Q: What is the target?

A: Ribosome biogenesis GTPase A from the Terrabacteria group, possibly just one domain of it.

Q: And the site?

A: A surface of helices, strands and loops, with lysines beside hydrophobic patches, faced by a two-helix minibinder of 65 residues. All structures and binding outcomes here are computed predictions, not assay results.

Q: The target sequence is MNNENKTNINWYPGHMAKTKNEVKKIMPLIDVVFELIDARIPYSSKMRDIDDIIKNKFRVLVMTKKDLCDISVTNKWINYYENLGYKVVLTNLSSGDDYKDVLNATSEVINKINDIRKEKGLKPKEIKALVMGVPNVGKSTFINKLAHKKVASTGNKPGVTKSNTWLKTKYNMVILDTPGVLWPKMDDKLVAYNLAATGAIRLEVLPINDVAYHILECLNKYYPNKLKERYGLDKLTDDILSDYDIIKNKLNIKGEASFNNISKTIIDDVRMEYIKGITLDRNDN

The binder starts as DRDRDRERERRRRRYDKILDGLAKQYERLQRQFDEASGSDAEEIDEQIDKVIRKMMKILRALREL

The two are predicted to dock like this:
């Protein structure tokens, strides 16, 4: 068994970590959890560590960045999470048409909660929601789309919110604006590489050559046409230096570009959306 | 300054203990609510609301330390 999977690394210098116990303490306040994940990495971007404390709540899993993912592969992940009891929405938060699916799912969950109350002889209530997600998955955009007025910062500053406040939405629902950030567990190096490749964590603490090579391996195995179209490779070979020379020439990078500079470009191709239609997490078994 | 820091820590621990007790009370009430209907469910729902309001007060006080 490999010990590399046991290393815990703080991927967000200067941010306060929030523990599982701190999340558990606020759950009595919450009726529904909206968890935002990146559709290209639907396993890696999920905060699996807290599933046991949220499983008794209504759970909406919002897979963002629909326009960047491999829809057929991501649909298998949708089915997987639906079988675990999640309401799953695949969306592009920047698209007005896809935004409607978020609104419909929100209404559906509110109605389910209040139908259960009606069956018990109770009046409908104002629904209390928690929104969570790794950085850069669109959490602030999601909150602002639901909000009655624009109140959420687009740049998340974990631990700087000085009060727990309820943010009014267009529905009979409020969103808890709680301080702190939930950190995914990165026990698996491949999870960390996927988070880095898609921009959810910073590159400064990872071996960038390993992240870039992970991207190339995924393209070689699952998207060989994209490997050829972008980088000029029919396949990866055992001669990495030769493969990198082909990539350098295809991208028209002049001069003596270092191995690190080419690796940075490969990662940036995913982050800057020059490579689209990929899903890096695979659930083939 | 050390005395202020020690007093702040004592108040934080006191608030955390109160919050833990409220969380246990919530769990007990939620189990009762799950089994109830009609007027019994309404009474338990009101008790849950009171516990939640107390928890919100404690969370606010913890933030202001």
């Amino acid at each position: 068994m490999n010990n590399e999977n046991k290393t815990n690394i703080n991927w967000y210098p200067g941010h306060m970590a929030k523990t599982k116990n701190e999340v558990k303490k606020i759950m009595p306040l919450i009726d529904v959890v909206f968890e935002l994940i990146d559709a290209r990495i639907p396993y890696s971007s999920k905060m699996r560590d807290i599933d046991d404390i949220i499983k008794n709540k209504f759970r909406v899993l919002v897979m963002t960045k629909k326009d960047l993912c491999d829809i057929s592969v991501t649909n298998k992940w949708i089915n997987y999470y639906e079988n675990l009891g999640y309401k799953v929405v695949l969306t592009n938060l920047s698209s007005g048409d896809d935004y409607k699916d978020v609104l419909n799912a929100t209404s559906e969950v509110i109605n389910k909660i209040n139908d259960i109350r009606k069956e018990k002889g109770l009046k409908p209530k104002e629904i209390k929601a928690l929104v969570m997600g790794v950085p850069n998955v669109g959490k602030s955009t999601f909150i602002n789309k639901l909000a009655h007025k624009k109140v959420a910062s687009t740049g998340n500053k974990p631990g700087v919110t000085k009060s727990n406040t309820w943010l009014k939405t267009k529905y009979n629902m409020v969103i808890l604006d709680t301080p702190g950030v939930l950190w995914p567990k990165m026990d698996d190096k491949l999870v960390a590489y996927n988070l880095a490749a898609t921009g959810a964590i910073r590159l400064e603490v990872l071996p960038i050559n390993d992240v870039a090579y992970h991207i190339l391996e995924c393209l070689n195995k699952y998207y060989p046409n994209k490997l050829k179209e972008r980088y000029g490779l029919d396949k990866l070979t055992d001669d990495i230096l030769s493969d990198y020379d082909i990539i350098k020439n295809k991208l028209n990078i002049k001069g003596e570009a270092s191995f690190n500079n080419i690796s940075k470009t490969i990662i940036d191709d995913v982050r800057m959306e020059y490579i689209k239609g990929i899903t890096l997490d695979r659930n083939d078994n | 300054d050390r005395d202020r820091d020690r007093e702040r820590e004592r108040r934080r621990r006191r608030y955390d203990k109160i919050l833990d007790g409220l969380a246990k009370q919530y769990e007990r009430l939620q189990r009762q609510f799950d089994e109830a209907s009609g007027s019994d469910a309404e009474e338990i729902d009101e008790q849950i609301d009171k516990v939640i309001r107390k928890m919100m007060k404690i969370l606010r006080a913890l933030r202001e330390l």

The first trial puts tyrosine in place of the binder's Asp16 and glutamine in place of Ser37, which graze the target's Lys25 and Lys120 respectively. What is the predicted effect on binding?

A: Negative. Tyr16 lies against the target's Glu22 and Lys25, hydrogen bonding to the former, while Gln37 stays peripheral. The binder's Tyr26 loses its hydrogen bond to target Lys57. Either substitution could be responsible.

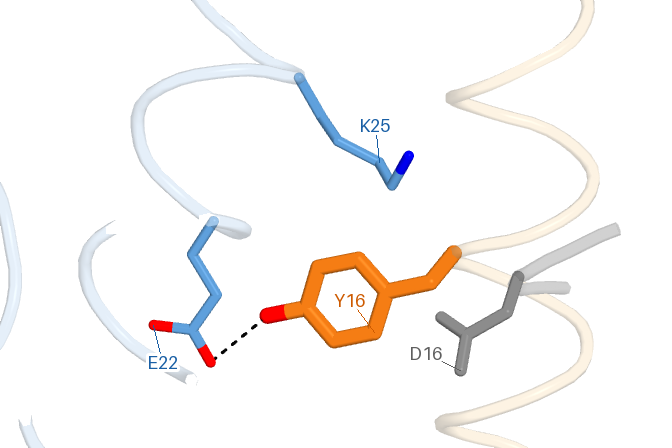
Tyrosine in place of Asp16 near Glu22 and Lys25, with the old side chain gray, the new one orange and target residues blue. These views use one predicted model apiece and draw its polar contacts as dashes; the text follows the consensus of the predictions, so the two can differ.

Q: Does asparagine in place of Arg60, a second-helix residue with no lasting target contact, strengthen or weaken the modelled association?

A: It strengthens it. Asn60 rests against the target's Ser163 and Asn164, hydrogen bonding to both backbone and side chain of the latter. A short amide, able to donate and accept, seems to suit this loop. The variant becomes the parent sequence, on which further trials build.

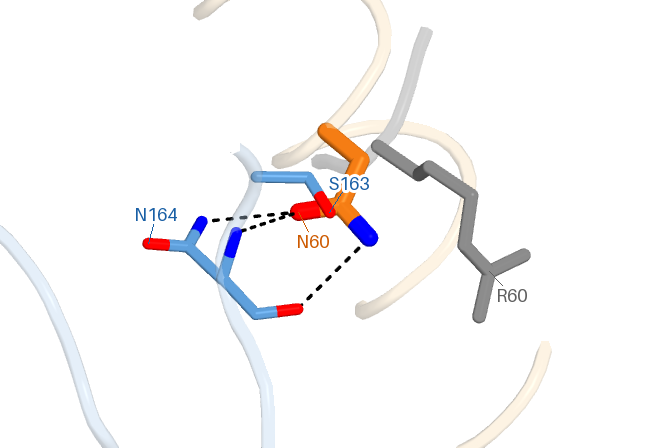
Asparagine in place of Arg60, with the target's Ser163 and Asn164.

Q: Take aspartate in place of Ser37, which skims the target's Lys120, and arginine in place of Glu64, which engages nothing. Is this variant expected to bind worse?

A: No, about equally. Neither new residue gains a partner, which probably explains it. The parent sequence stays.

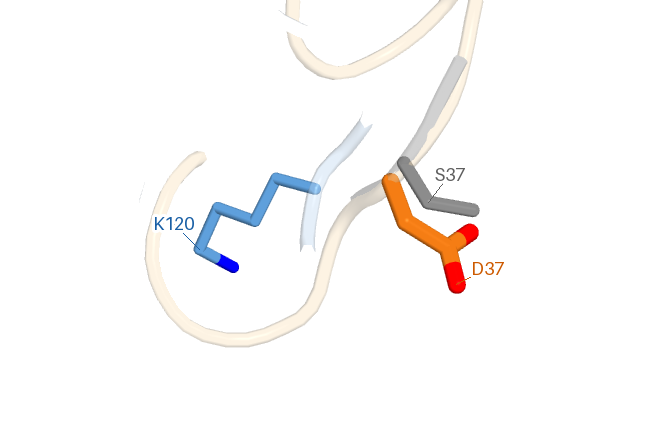
Aspartate in place of Ser37, beside the target's Lys120.

Q: In this parent sequence, Asp16 forms a salt bridge with the target's Lys25. How does asparagine in its place alter predicted recognition?

A: Recognition is essentially unchanged, so Asp16 stays. Asn16 hydrogen bonds to the same lysine, suggesting that a short polar group can serve without the charge.

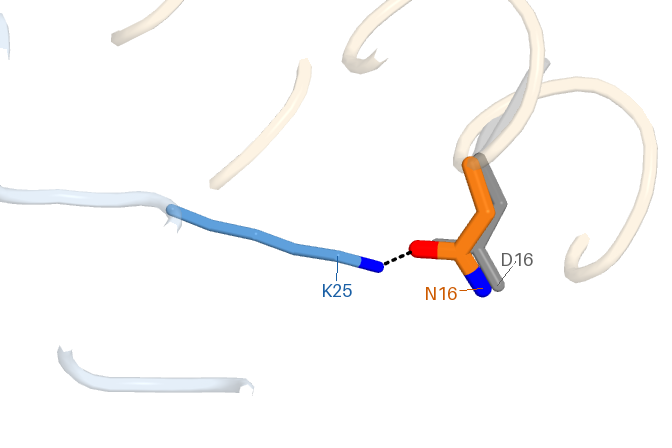
Asparagine in place of Asp16, beside the target's Lys25.

Q: What is the computed effect of glutamine in place of that bridging Asp16, with leucine in place of the unengaged Glu64?

A: Negative. Gln16 only brushes the target's Lys25, Leu64 finds no partner, and the binder's Asn60 loses its side-chain bond to target Asn164. The longer amide may be poorly placed for the lysine, though leucine could share the blame.

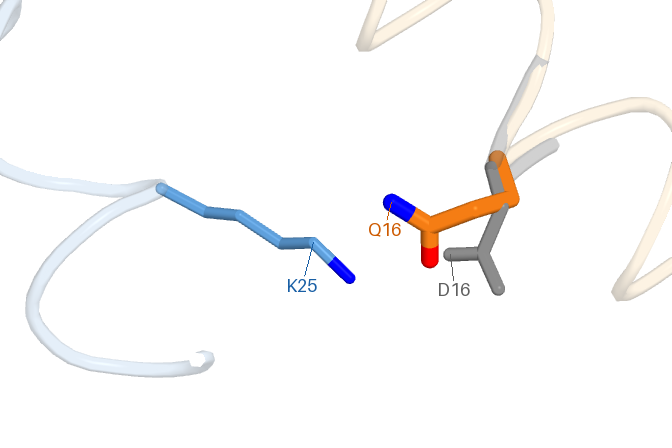
Glutamine in place of Asp16, beside the target's Lys25.

Q: The binder's Asp45 pairs with target Arg117, and its Met56 lies against target Asn164, Thr165, Trp166 and Leu176. Do glutamate in place of Asp45 and histidine in place of Met56 strengthen or weaken the predicted association?

A: They do neither, and are not kept. Glu45 preserves the salt bridge. His56 hydrogen bonds to the target's Trp166 and Asn164 backbone, but leaves Leu176, and the binder's Asn60 loses its side-chain bond. Gains and losses may cancel.

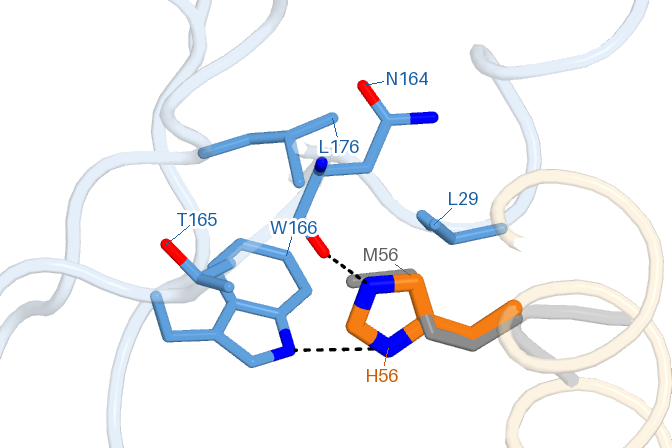
Histidine in place of Met56, among the target's Leu29, Asn164, Thr165, Trp166 and Leu176.

Q: The binder's Tyr26 touches target Pro28 and hydrogen bonds to Lys57; its Phe33 touches target Lys120 and Leu122. With histidine in place of Tyr26 and tryptophan in place of Phe33, is binding predicted to be worse?

A: No, better, and both enter the parent sequence. His26 stays against the target's Pro28 and hydrogen bonds to its backbone. Trp33 keeps the old contacts, including a backbone bond to Lys120, and also reaches Ile116 and Arg117. The larger ring plausibly covers more hydrophobic surface, but the credit cannot be divided.

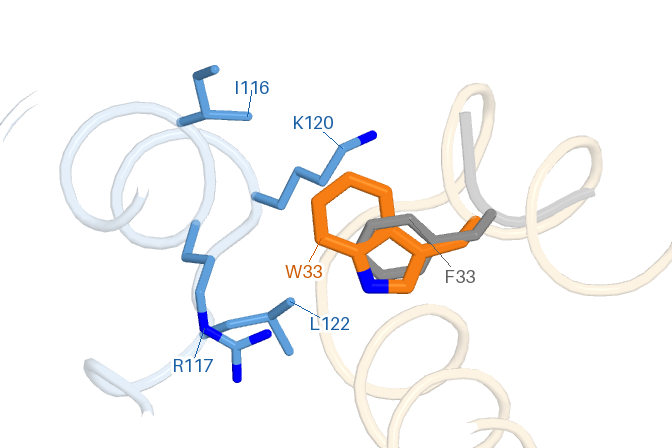
Tryptophan in place of Phe33, with the target's Ile116, Arg117, Lys120 and Leu122.

Q: Met56 now touches the target's Leu29, Asn164, Trp166 and Leu176, while Asn60 bonds to Asn164. How do phenylalanine in place of Met56 and proline in place of Asn60 alter modelled recognition?

A: Recognition worsens. Phe56 misses both leucines, and Pro60 merely touches the target's Ser163. The binder's Arg63 picks up a bond to Asn164, apparently too little to compensate. Proline cannot donate hydrogen bonds and may distort the helix, though either substitution could hurt.

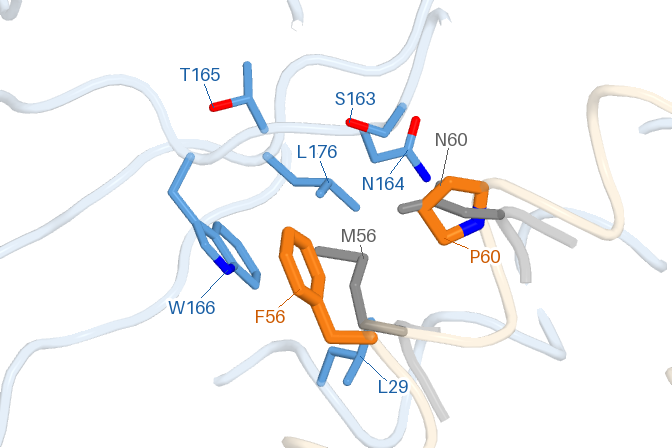
Phenylalanine in place of Met56 and proline in place of Asn60, with the target's Leu29, Ser163, Asn164, Thr165, Trp166 and Leu176.

Q: What is the predicted effect of asparagine in place of Ser37, here against the target's Lys120, and glutamate in place of Ile52, which rests on target Leu29?

A: Negative. Glu52 keeps Leu29 and gains a salt bridge to the target's Lys128, yet Asn37 only grazes the target, and the binder's Ala41, Met56 and Leu59 each lose a contact. A charge beside leucine may be costly, although glutamate is not tested alone.

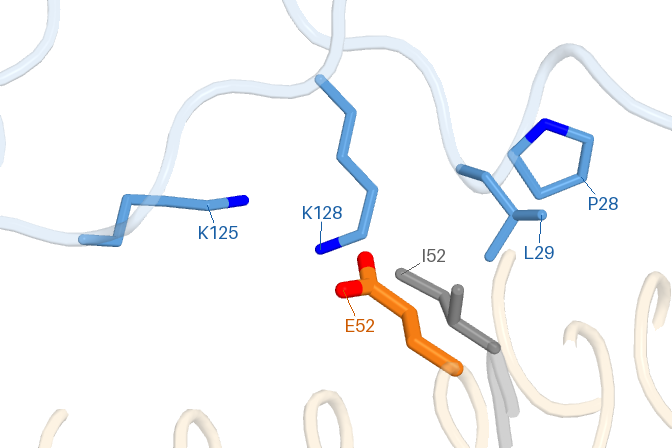
Glutamate in place of Ile52, with the target's Pro28, Leu29, Lys125 and Lys128.

Q: The binder's Ala36 bonds through its backbone to target Lys120, and its Lys50 has no partner. Do serine in place of Ala36 and glutamate in place of Lys50 strengthen or weaken the computed association?

A: Neither, so the parent sequence stands. Ser36 keeps the bond, which needs no particular side chain, and Glu50 stays unengaged.

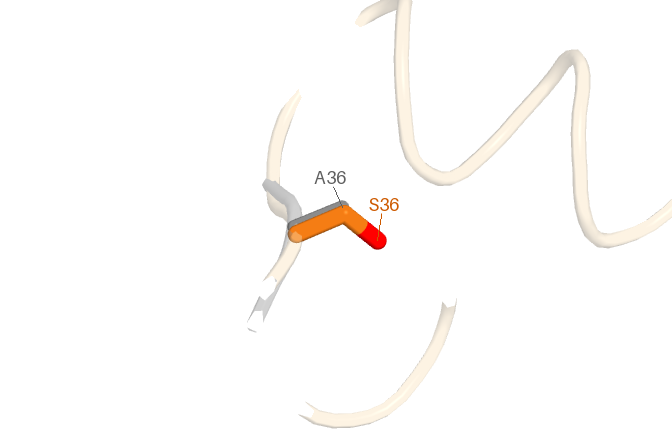
Serine in place of Ala36, with no target residue near enough to be drawn.

Q: Consider methionine in place of Ala23, which makes no sustained contact, and glutamine in place of Ile52, on the target's Leu29. Is the variant expected to bind worse?

A: No, better, and it becomes the parent sequence. Met23 reaches the target's Lys25. Gln52 retains Leu29 and hydrogen bonds to the Pro28 backbone, though the binder's Leu59 slips off Leu29. Unlike glutamate, glutamine is neutral and can donate to a carbonyl, which may matter, but methionine could equally supply the gain.

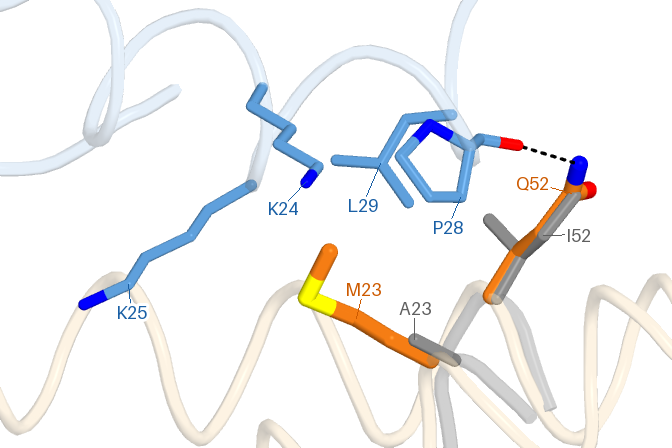
Glutamine in place of Ile52 and methionine in place of Ala23, with the target's Lys24, Lys25, Pro28 and Leu29.

Q: How is predicted recognition altered by aspartate in place of Glu35, at the fringe of the target's Lys120, and phenylalanine in place of Glu42, which leans on target Leu122?

A: It is much the same, and neither is kept. Asp35 remains marginal, and Phe42 hardly meets Leu122, so its ring apparently adds no useful packing.

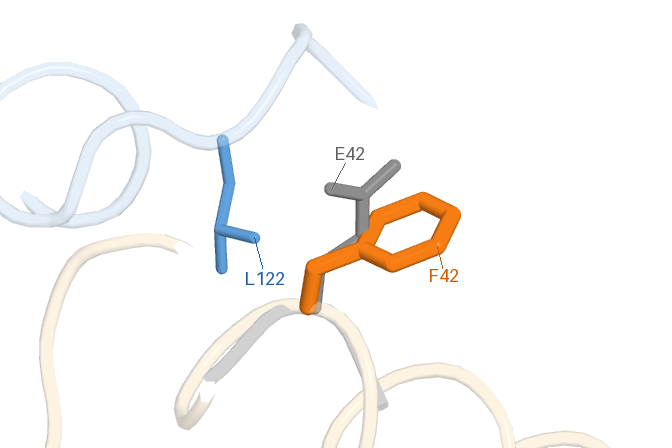
Phenylalanine in place of Glu42, near the target's Leu122.

Q: Leu19 lies along the target's Lys25. What is the modelled effect of phenylalanine in its place?

A: Neutral, so leucine stays. Phe19 covers the same lysine, while the binder's Met23 shifts to target Pro28. Either hydrophobic residue seems adequate against the lysine's carbon chain.

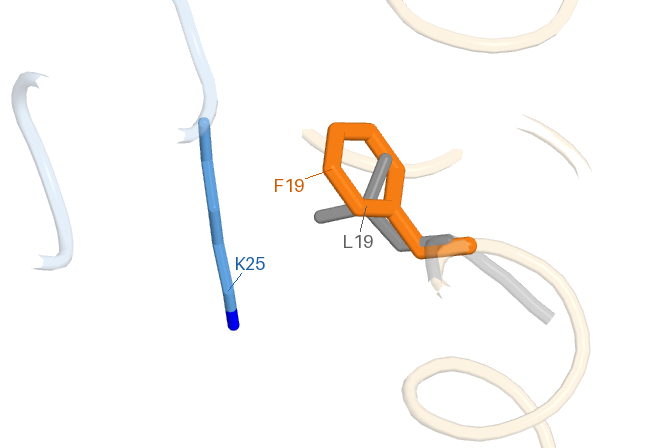
Phenylalanine in place of Leu19, against the target's Lys25.

Q: Do glycine in place of Ala36, backbone-bonded to target Lys120, and methionine in place of Ala41, touching target Leu122, strengthen or weaken the predicted association?

A: They do neither, leaving the parent sequence as it is. Gly36 retains its bond and Met41 reaches both target residues, but the binder's Gly38 loses its backbone bond to Lys120, perhaps offsetting the added packing.

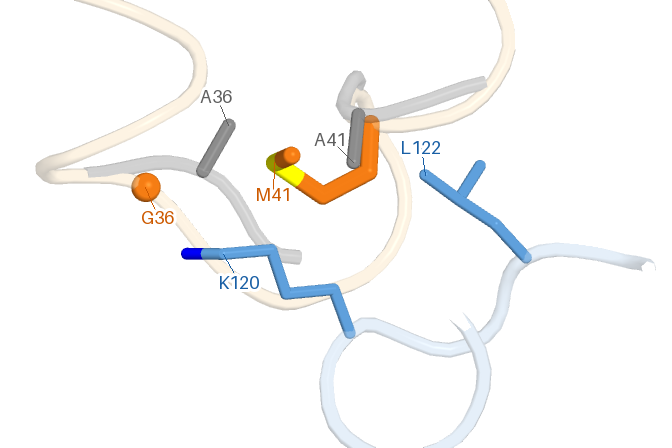
Methionine in place of Ala41 and glycine in place of Ala36, with the target's Lys120 and Leu122.

Q: The binder's Asp34 also bonds through its backbone to target Lys120, and its Arg63 touches target Pro179 near the like-charged Lys18. With glutamate in place of Asp34 and tyrosine in place of Arg63, is binding expected to be worse?

A: No, about equal, and neither is adopted. Glu34 keeps the backbone bond and Tyr63 keeps Pro179. The contacts do not explain why removing the like charge brings no gain.

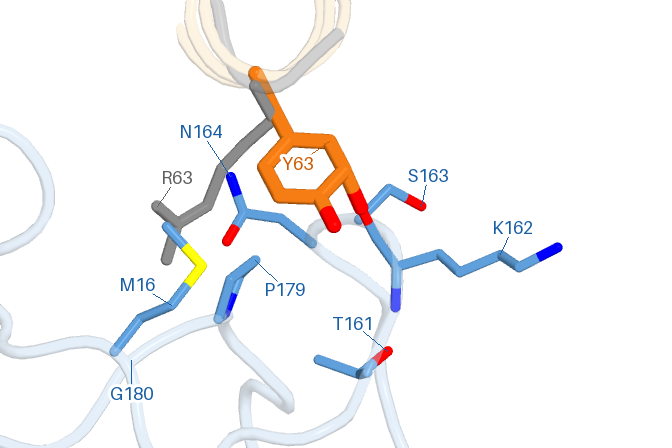
Tyrosine in place of Arg63, with the target's Met16, Thr161, Lys162, Ser163, Asn164, Pro179 and Gly180.

Q: Which design is best overall?

A: The one carrying Met23, His26, Trp33, Gln52 and Asn60. It is predicted to bind far better than the start, with a confidently modelled interface. Its sequence is DRDRDRERERRRRRYDKILDGLMKQHERLQRQWDEASGSDAEEIDEQIDKVQRKMMKILNALREL

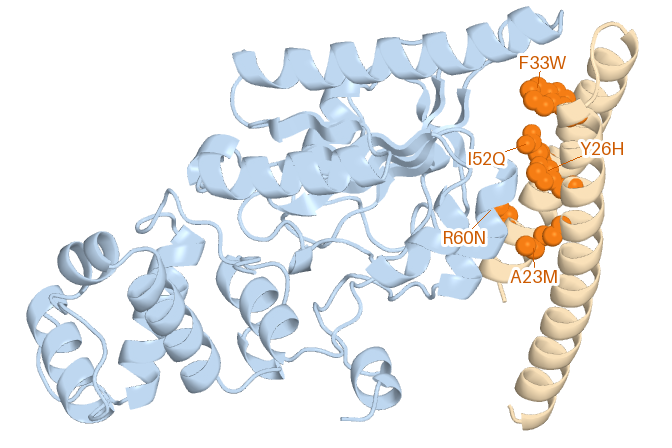
The final complex, target pale blue and binder pale orange, with side chains that differ from the start as orange spheres.

Q: What does this target want from a binder?

A: Around the target's Lys25, the predictions favor a short polar residue at binder position 16 and hydrophobic ones at 19 and 23. At target Pro28 and Leu29, they favor neutral hydrogen-bonding side chains at 26 and 52, with Met55 alongside.

Around target Lys120 and Leu122, they favor a large aromatic at 33, backbone bonds from the turn between the helices, and an acid at 45 for target Arg117. At target Asn164 and Trp166, they favor methionine at 56, with histidine tolerated, and asparagine at 60, the only gain traced to a single substitution.

They disfavor variants with tyrosine or glutamine at 16, glutamate at 52, or phenylalanine at 56 with proline at 60, though each verdict rests on paired substitutions. Extra bulk at 19, 41 or 42 brings no predicted benefit in the variants tried.